# Nanobody variants against a phage family protein

The target was a phage family protein with this sequence: MNMATQSAARGDDETIEQEIQRKGKTAPRITPADIEAAVRSEWYFTAGEGVAGATGAFPFDGHPGSPLSLLTFCVLVLRNGFTVTGESACASPENFDAEIGRKIARQNAIAKIWPLEGYMLKQRLHDAA

The starting nanobody, numbered sequentially rather than by an antibody scheme, was: DVQLVESGGGLVQPGGSLRLSCAASGFTSGIQLMGWFRQAPGKEREFIGSIRVRTGKIFYAVSEKGRFTISRDNSKNTLYLQMNSLRPEDTAVYYCAALVLPDSYLKTYWGQGTLVTVSS

Predicted structure:
Amino acid sequence: MNMATQSAARGDDETIEQEIQRKGKTAPRITPADIEAAVRSEWYFTAGEGVAGATGAFPFDGHPGSPLSLLTFCVLVLRNGFTVTGESACASPENFDAEIGRKIARQNAIAKIWPLEGYMLKQRLHDAA
Amino acid sequence: DVQLVESGGGLVQPGGSLRLSCAASGFTSGIQLMGWFRQAPGKEREFIGSIRVRTGKIFYAVSEKGRFTISRDNSKNTLYLQMNSLRPEDTAVYYCAALVLPDSYLKTYWGQGTLVTVSS
Repeated sequence: MNMATQSAARGDDETIEQEIQRKGKTAPRITPADIEAAVRSEWYFTAGEGVAGATGAFPFDGHPGSPLSLLTFCVLVLRNGFTVTGESACASPENFDAEIGRKIARQNAIAKIWPLEGYMLKQRLHDAA
Repeated sequence: DVQLVESGGGLVQPGGSLRLSCAASGFTSGIQLMGWFRQAPGKEREFIGSIRVRTGKIFYAVSEKGRFTISRDNSKNTLYLQMNSLRPEDTAVYYCAALVLPDSYLKTYWGQGTLVTVSS
């Protein structure tokens, strides 16, 4: 990232990365770029869409009372074949937005990758010593 | 431009038959499922049945009593609902739906609906 003129997406992770670089704290570590590089594919569906796909029966999505349409899943497949999931649930149907739900679900899935990559880095450093 | 367009609705006498069509156009990604729903005034939208496009397997709602038959034209992106022995309680707007995986997410598309009125 160019600290002088731009910042790319991903909220507070990106901001913290810029501060780390600026302060010169760059001994081996997992970066936001490493996390994004670990993702091979990403898939999204609401609970209702997942049930419809698996069973062939479309869930009723009339309002009010279709809770399945308010729950969004993200599945990330990592480059080594491992999978992580994240979800976003909307309590009020009026606040549901498919794009926002996908973004939040992805953030929650990404959050599960950080400790996995950190553990793997620590193991590699231990083995190399 | 992705569209589902229902047609074939209208006024029919009790005991009569009607065939609804749903033409799918503009889909560049594969459709996974196509299905029929209906909504009577003041009621929730009700699942009737669906077809899994890749295999042709048909699923009917548990409440379905065998008067309705779903089929799909292999040469066209057209879903059909054959309705026989129609009754006044079948009066509703009938909707076509498609479950699609255009990129990395599933998406449900709905048609605008076609009105079926069963009345003397």

All structures and outcomes here were predicted by computer, and none was tested in the laboratory.

Trial 1. Two mutations were made in the binder's CDR3, L to K at position 99 and Y to W at position 105, and predicted affinity fell. One put a charge in place of a hydrophobic side chain, and the other enlarged an aromatic ring. Neither the start nor this variant could be placed reliably on the target, so contacts could not explain the result. The starting design was kept.

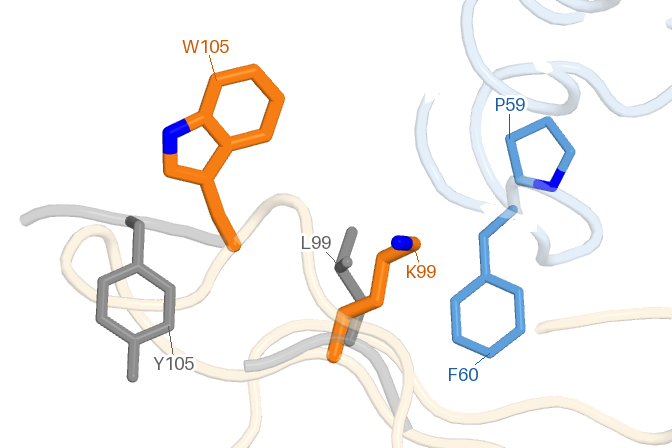
L to K at position 99 and Y to W at position 105 are shown with the old binder laid onto the new pose, old side chains in gray, new ones in orange, and target P59 and F60 in blue. Here and below, any dashes link polar atoms that lie close in one sampled model; a bond that most other predictions lack is treated as absent in the text.

Trial 2. With S to N at position 104, in CDR3, predicted affinity rose sharply. The binder's placement, uncertain with serine, became well defined. N104 hydrogen-bonded to the backbone of target E42, rested against target W43, and paired its own backbone with that of target Y44. Asparagine's amide reaches farther than serine's hydroxyl, which may have helped fasten the loop along this target strand. The variant became the best design so far.

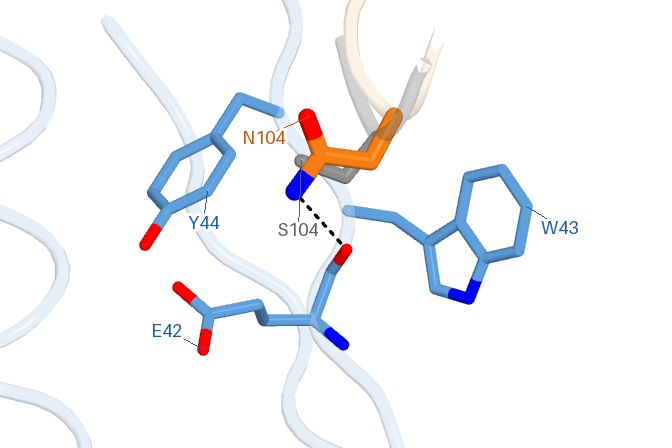
S to N at position 104 is shown with target E42, W43 and Y44.

Trial 3. Changing S to N at position 50, in CDR2, was predicted to destabilize the complex severely. S50 had formed a hydrogen bond to the backbone of target G56, whereas the variant had no dependable binding geometry. Glycine allows a close approach to the target's backbone, so there was probably room for a hydroxyl but not for a larger amide. Serine stayed.

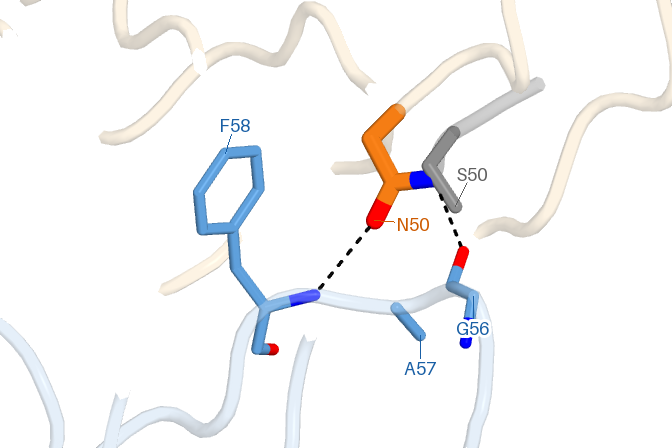
S to N at position 50 is shown with target G56, A57 and F58.

Trial 4. Predicted affinity decreased with N to H at position 104. Asparagine had engaged target E42, W43 and Y44, but the histidine variant was positioned too uncertainly to tell which contacts survived. A rigid ring may have suited the strand less well than a compact amide. N104 was retained.

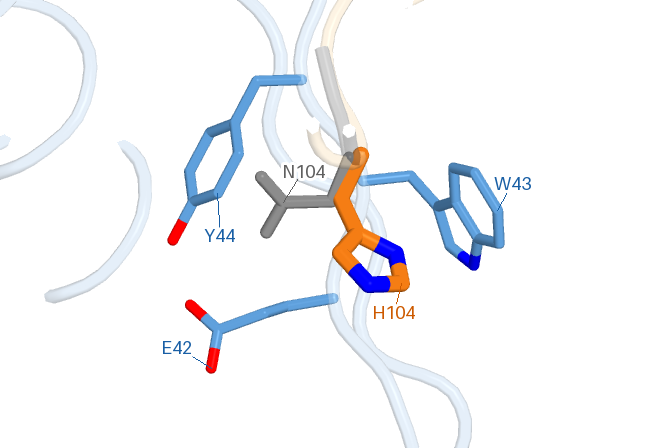
N to H at position 104 is shown with target E42, W43 and Y44.

Trial 5. The CDR1 mutation L to F at position 33 was expected to hurt greatly. L33 had lain against target A52 and G56, and with phenylalanine no reliable arrangement of the complex emerged. Both side chains are hydrophobic, so size or shape was the likelier problem beside these small target residues. The mutation was dropped.

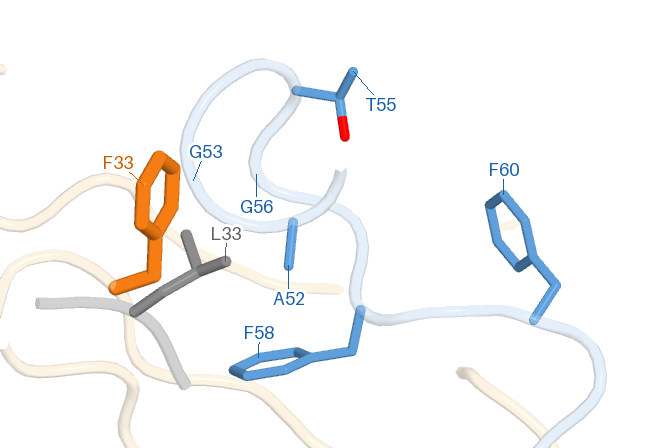
L to F at position 33 is shown with target A52, G53, T55, G56, F58 and F60.

Trial 6. F to K at position 59, in CDR2, came with K to S at position 107, in CDR3, and predicted affinity increased. F59 had leaned on target G56 and A57. K59 kept the contact with A57 and added a hydrogen bond to the backbone of target T55. Lysine can suit such a surface, since its carbon chain packs while its amine reaches a carbonyl. Binder position 107 only grazed target E49 before and after. The contacts pointed toward position 59, but neither mutation was tested alone, and both were carried forward.

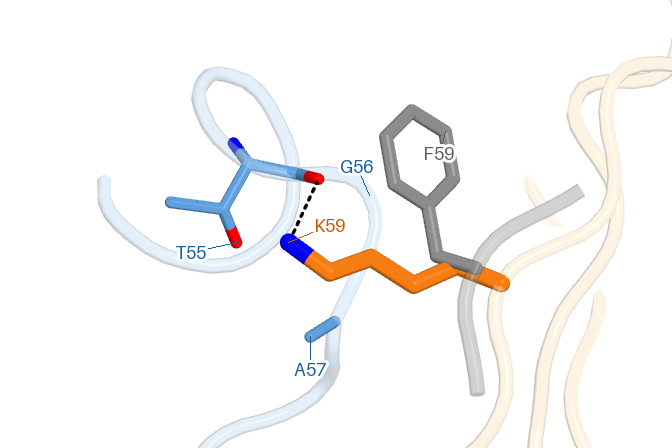
F to K at position 59 is shown with target T55, G56 and A57.

Trial 7. After L to W at position 106, in CDR3, predicted affinity fell steeply. Like leucine, tryptophan made a main-chain hydrogen bond with target Y44 and sat against target F45 and E49, so the contacts did not account for the loss. The bulky indole may have fitted poorly between the target's strand and helix. L106 remained.

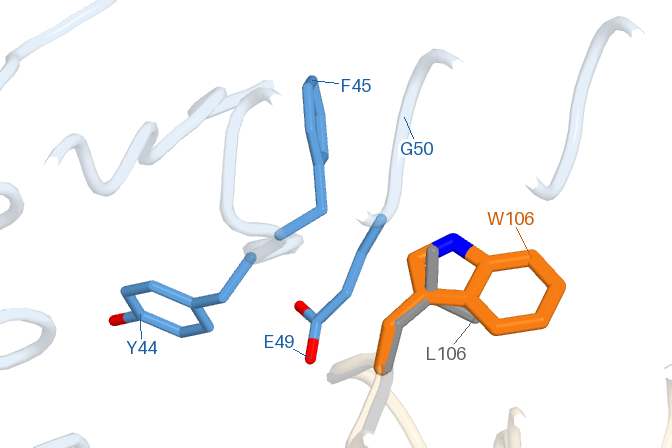
L to W at position 106 is shown with target Y44, F45, E49 and G50.

Trial 8. N to H at position 104 was tried on the design now carrying K59 and S107, and it was again expected to hurt. This time the contacts could be read. H104 preserved the hydrogen bonds to the backbone of target E42 and Y44 but gave up the packing against target W43. Elsewhere, binder W110 lost touch with target H63. This suggested that hydrogen bonding was only part of asparagine's contribution, and N104 was kept.

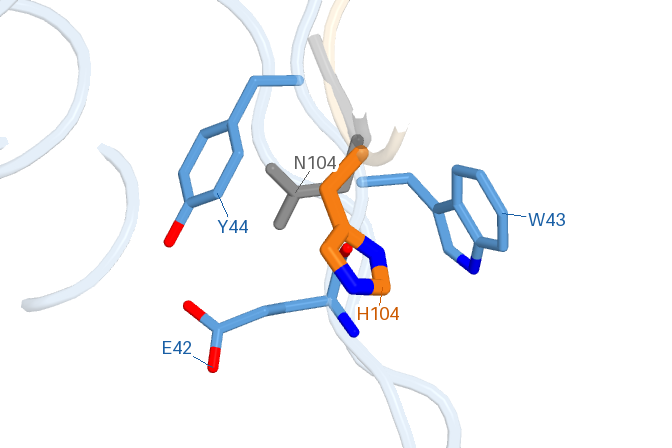
N to H at position 104 is drawn beside target E42, W43 and Y44.

Trial 9. In CDR2, R to Y at position 52 was predicted to destabilize the complex. R52 had hydrogen-bonded to the backbone of target G53. Tyrosine did so too, while also bonding to the backbone of target G56 and packing against target T55 and G56. The added contacts therefore did not explain the outcome. Arginine's positive charge may have better suited the carbonyls at the end of the target helix. R52 stayed in place.

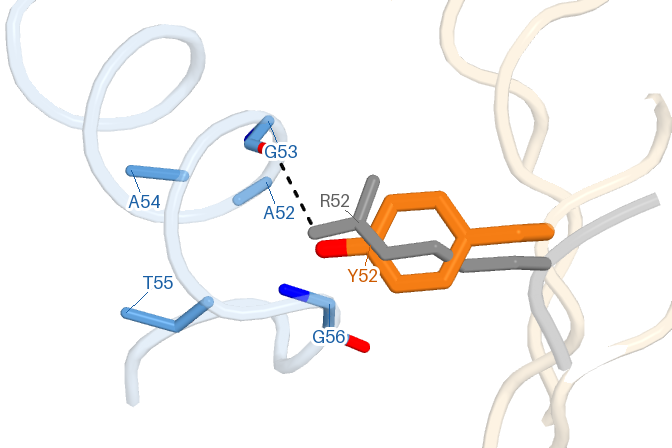
R to Y at position 52 is shown with target A52, G53, A54, T55 and G56.

Trial 10. With L to Y at position 33, predicted affinity decreased greatly. In the best design so far, this CDR1 leucine touched target A52, G56 and F58, while the tyrosine variant could not be positioned with any certainty. Taken with the phenylalanine result, this suggested a space too tight for an aromatic ring. Leucine was retained.

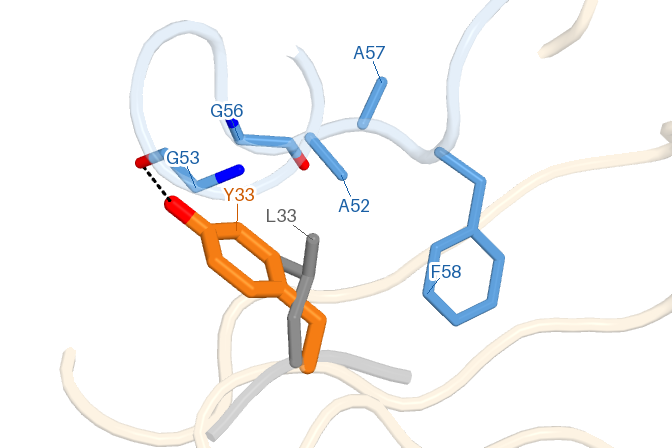
L to Y at position 33 is shown with target A52, G53, G56, A57 and F58.

Trial 11. The mutation A to W at position 97, at the base of CDR3, was expected to help. Both residues contacted target F58, but tryptophan offers a phenyl ring a much broader surface than a methyl group does. The surrounding contacts also shifted. Binder W110 reached target F58 and binder K59 reached target G56, while binder L33 lost target A52 and F58 and binder F37 lost target F58. Better aromatic packing around F58 plausibly outweighed those losses, and W97 joined the best design so far.

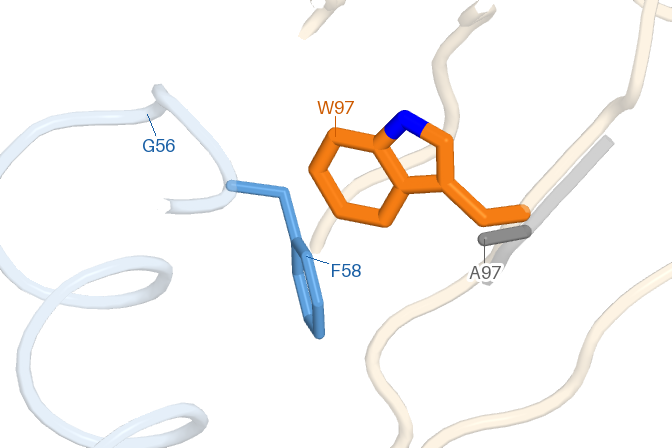
A to W at position 97 is shown with target G56 and F58.

Trial 12. Predicted affinity fell with N to R at position 104. Arginine maintained the backbone pairing with target Y44, lay against target E42 and formed a salt bridge with it. However, asparagine's hydrogen bond to the E42 backbone and its contact with target W43 were gone. The charge pair apparently did not repay what was lost, so the mutation was discarded.

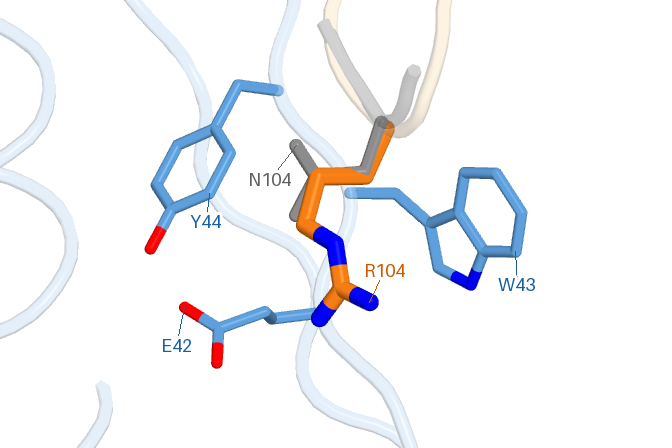
N to R at position 104 is shown with target E42, W43 and Y44.

Trial 13. N to K at position 104 was also predicted to destabilize the complex. Lysine made the same trade as arginine: it held on to target Y44 and gained packing and a salt bridge with target E42, but let go of the E42 backbone and target W43. The strand seemed to favor a short amide over a long, flexible cation. Asparagine stayed.

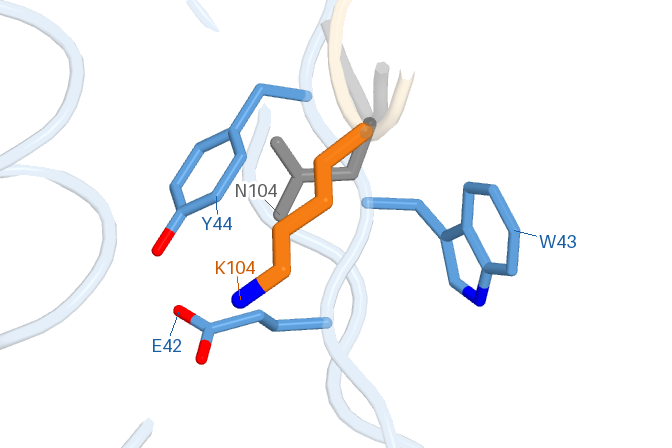
N to K at position 104 is shown with target E42, W43 and Y44.

Trial 14. S to T at position 107, in CDR3, left predicted affinity essentially unchanged. Either side chain merely brushed target E49, so threonine's extra methyl group probably had little to act on. S107 was kept.

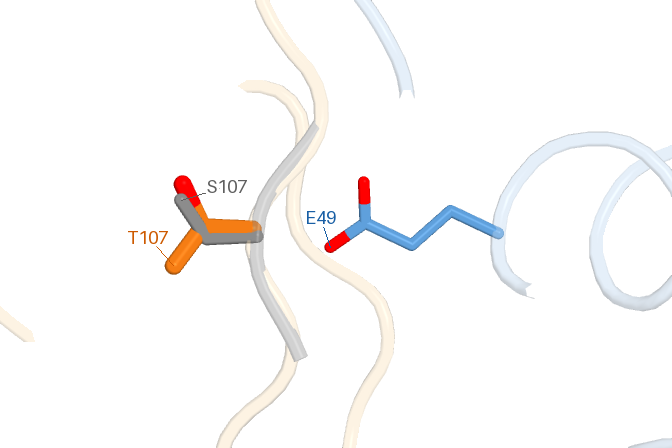
S to T at position 107 is shown with target E49.

Trial 15. P to R at position 102 and Y to I at position 105 were combined in CDR3, and predicted affinity rose. Binder position 102 made no consistent contact with the target as either residue. I105, like the tyrosine before it, packed against target Y44 and the target's own R102. Farther away, binder K59 recovered its hydrogen bond to the backbone of target T55, which had lapsed since trial 6. Replacing proline or trimming the ring may have let the loop settle differently, but the local contacts gave no clear reason, and the effects could not be separated. Both mutations were kept.

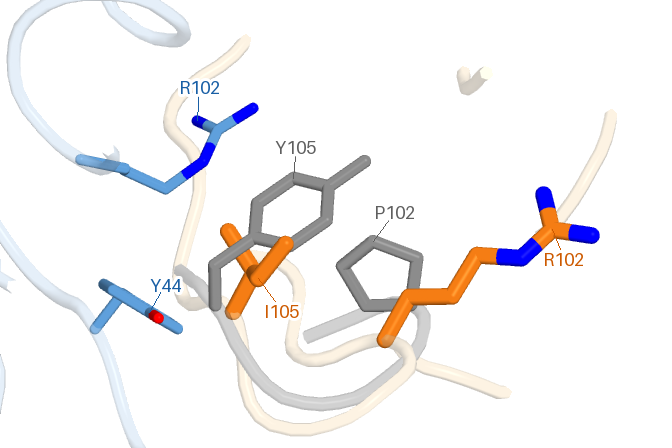
Y to I at position 105 and P to R at position 102 are shown with target Y44 and R102.

The design from trial 15 was the best overall, with a well-defined modelled interface and a predicted affinity far above that of the start. It differed from the start in carrying K59, W97, R102, N104, I105 and S107.

Its sequence was: DVQLVESGGGLVQPGGSLRLSCAASGFTSGIQLMGWFRQAPGKEREFIGSIRVRTGKIKYAVSEKGRFTISRDNSKNTLYLQMNSLRPEDTAVYYCWALVLRDNILSTYWGQGTLVTVSS

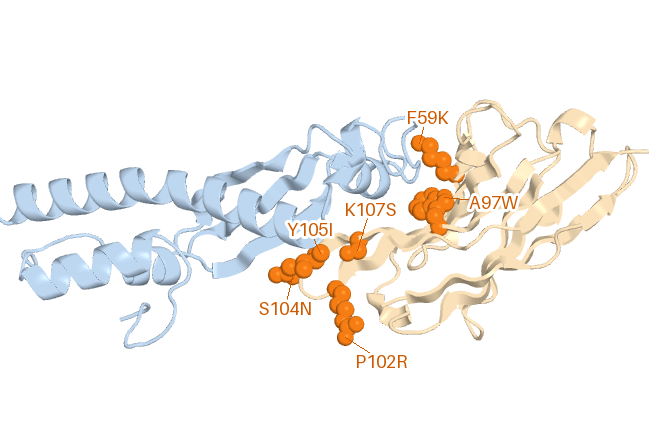
The whole final complex is shown with the target in pale blue, the binder in pale orange, and side chains that differ from the start as orange spheres.

The predictions favored a binder whose CDR3 ran along the target strand from E42 to F45, with binder positions 104 and 106 pairing with the backbone of target Y44. Asparagine was the best residue tried at 104, probably because it reached both the backbone of target E42 and target W43. Leucine was preferred to tryptophan at 106. Nearby, binder I105 covered target Y44 and R102, binder L99 lay against target E49 and A52, and binder T108 hydrogen-bonded to target E49.

Around target F58, the predictions favored aromatic packing, with tryptophan at binder position 97 joined in the final model by framework F37, F47 and W110. The target backbone from G53 to G56 was met by hydrogen-bond donors from CDR2: a small serine at 50, arginine at 52 and lysine at 59, the last tested only as part of a pair.

The substitutions to avoid, by these predictions, were phenylalanine or tyrosine at binder position 33, asparagine at 50, tyrosine at 52, tryptophan at 106, and histidine, arginine or lysine at 104. Extra contacts or a new salt bridge did not by themselves raise predicted affinity, and the only single mutation to an aromatic residue that was expected to help was at position 97, facing target F58.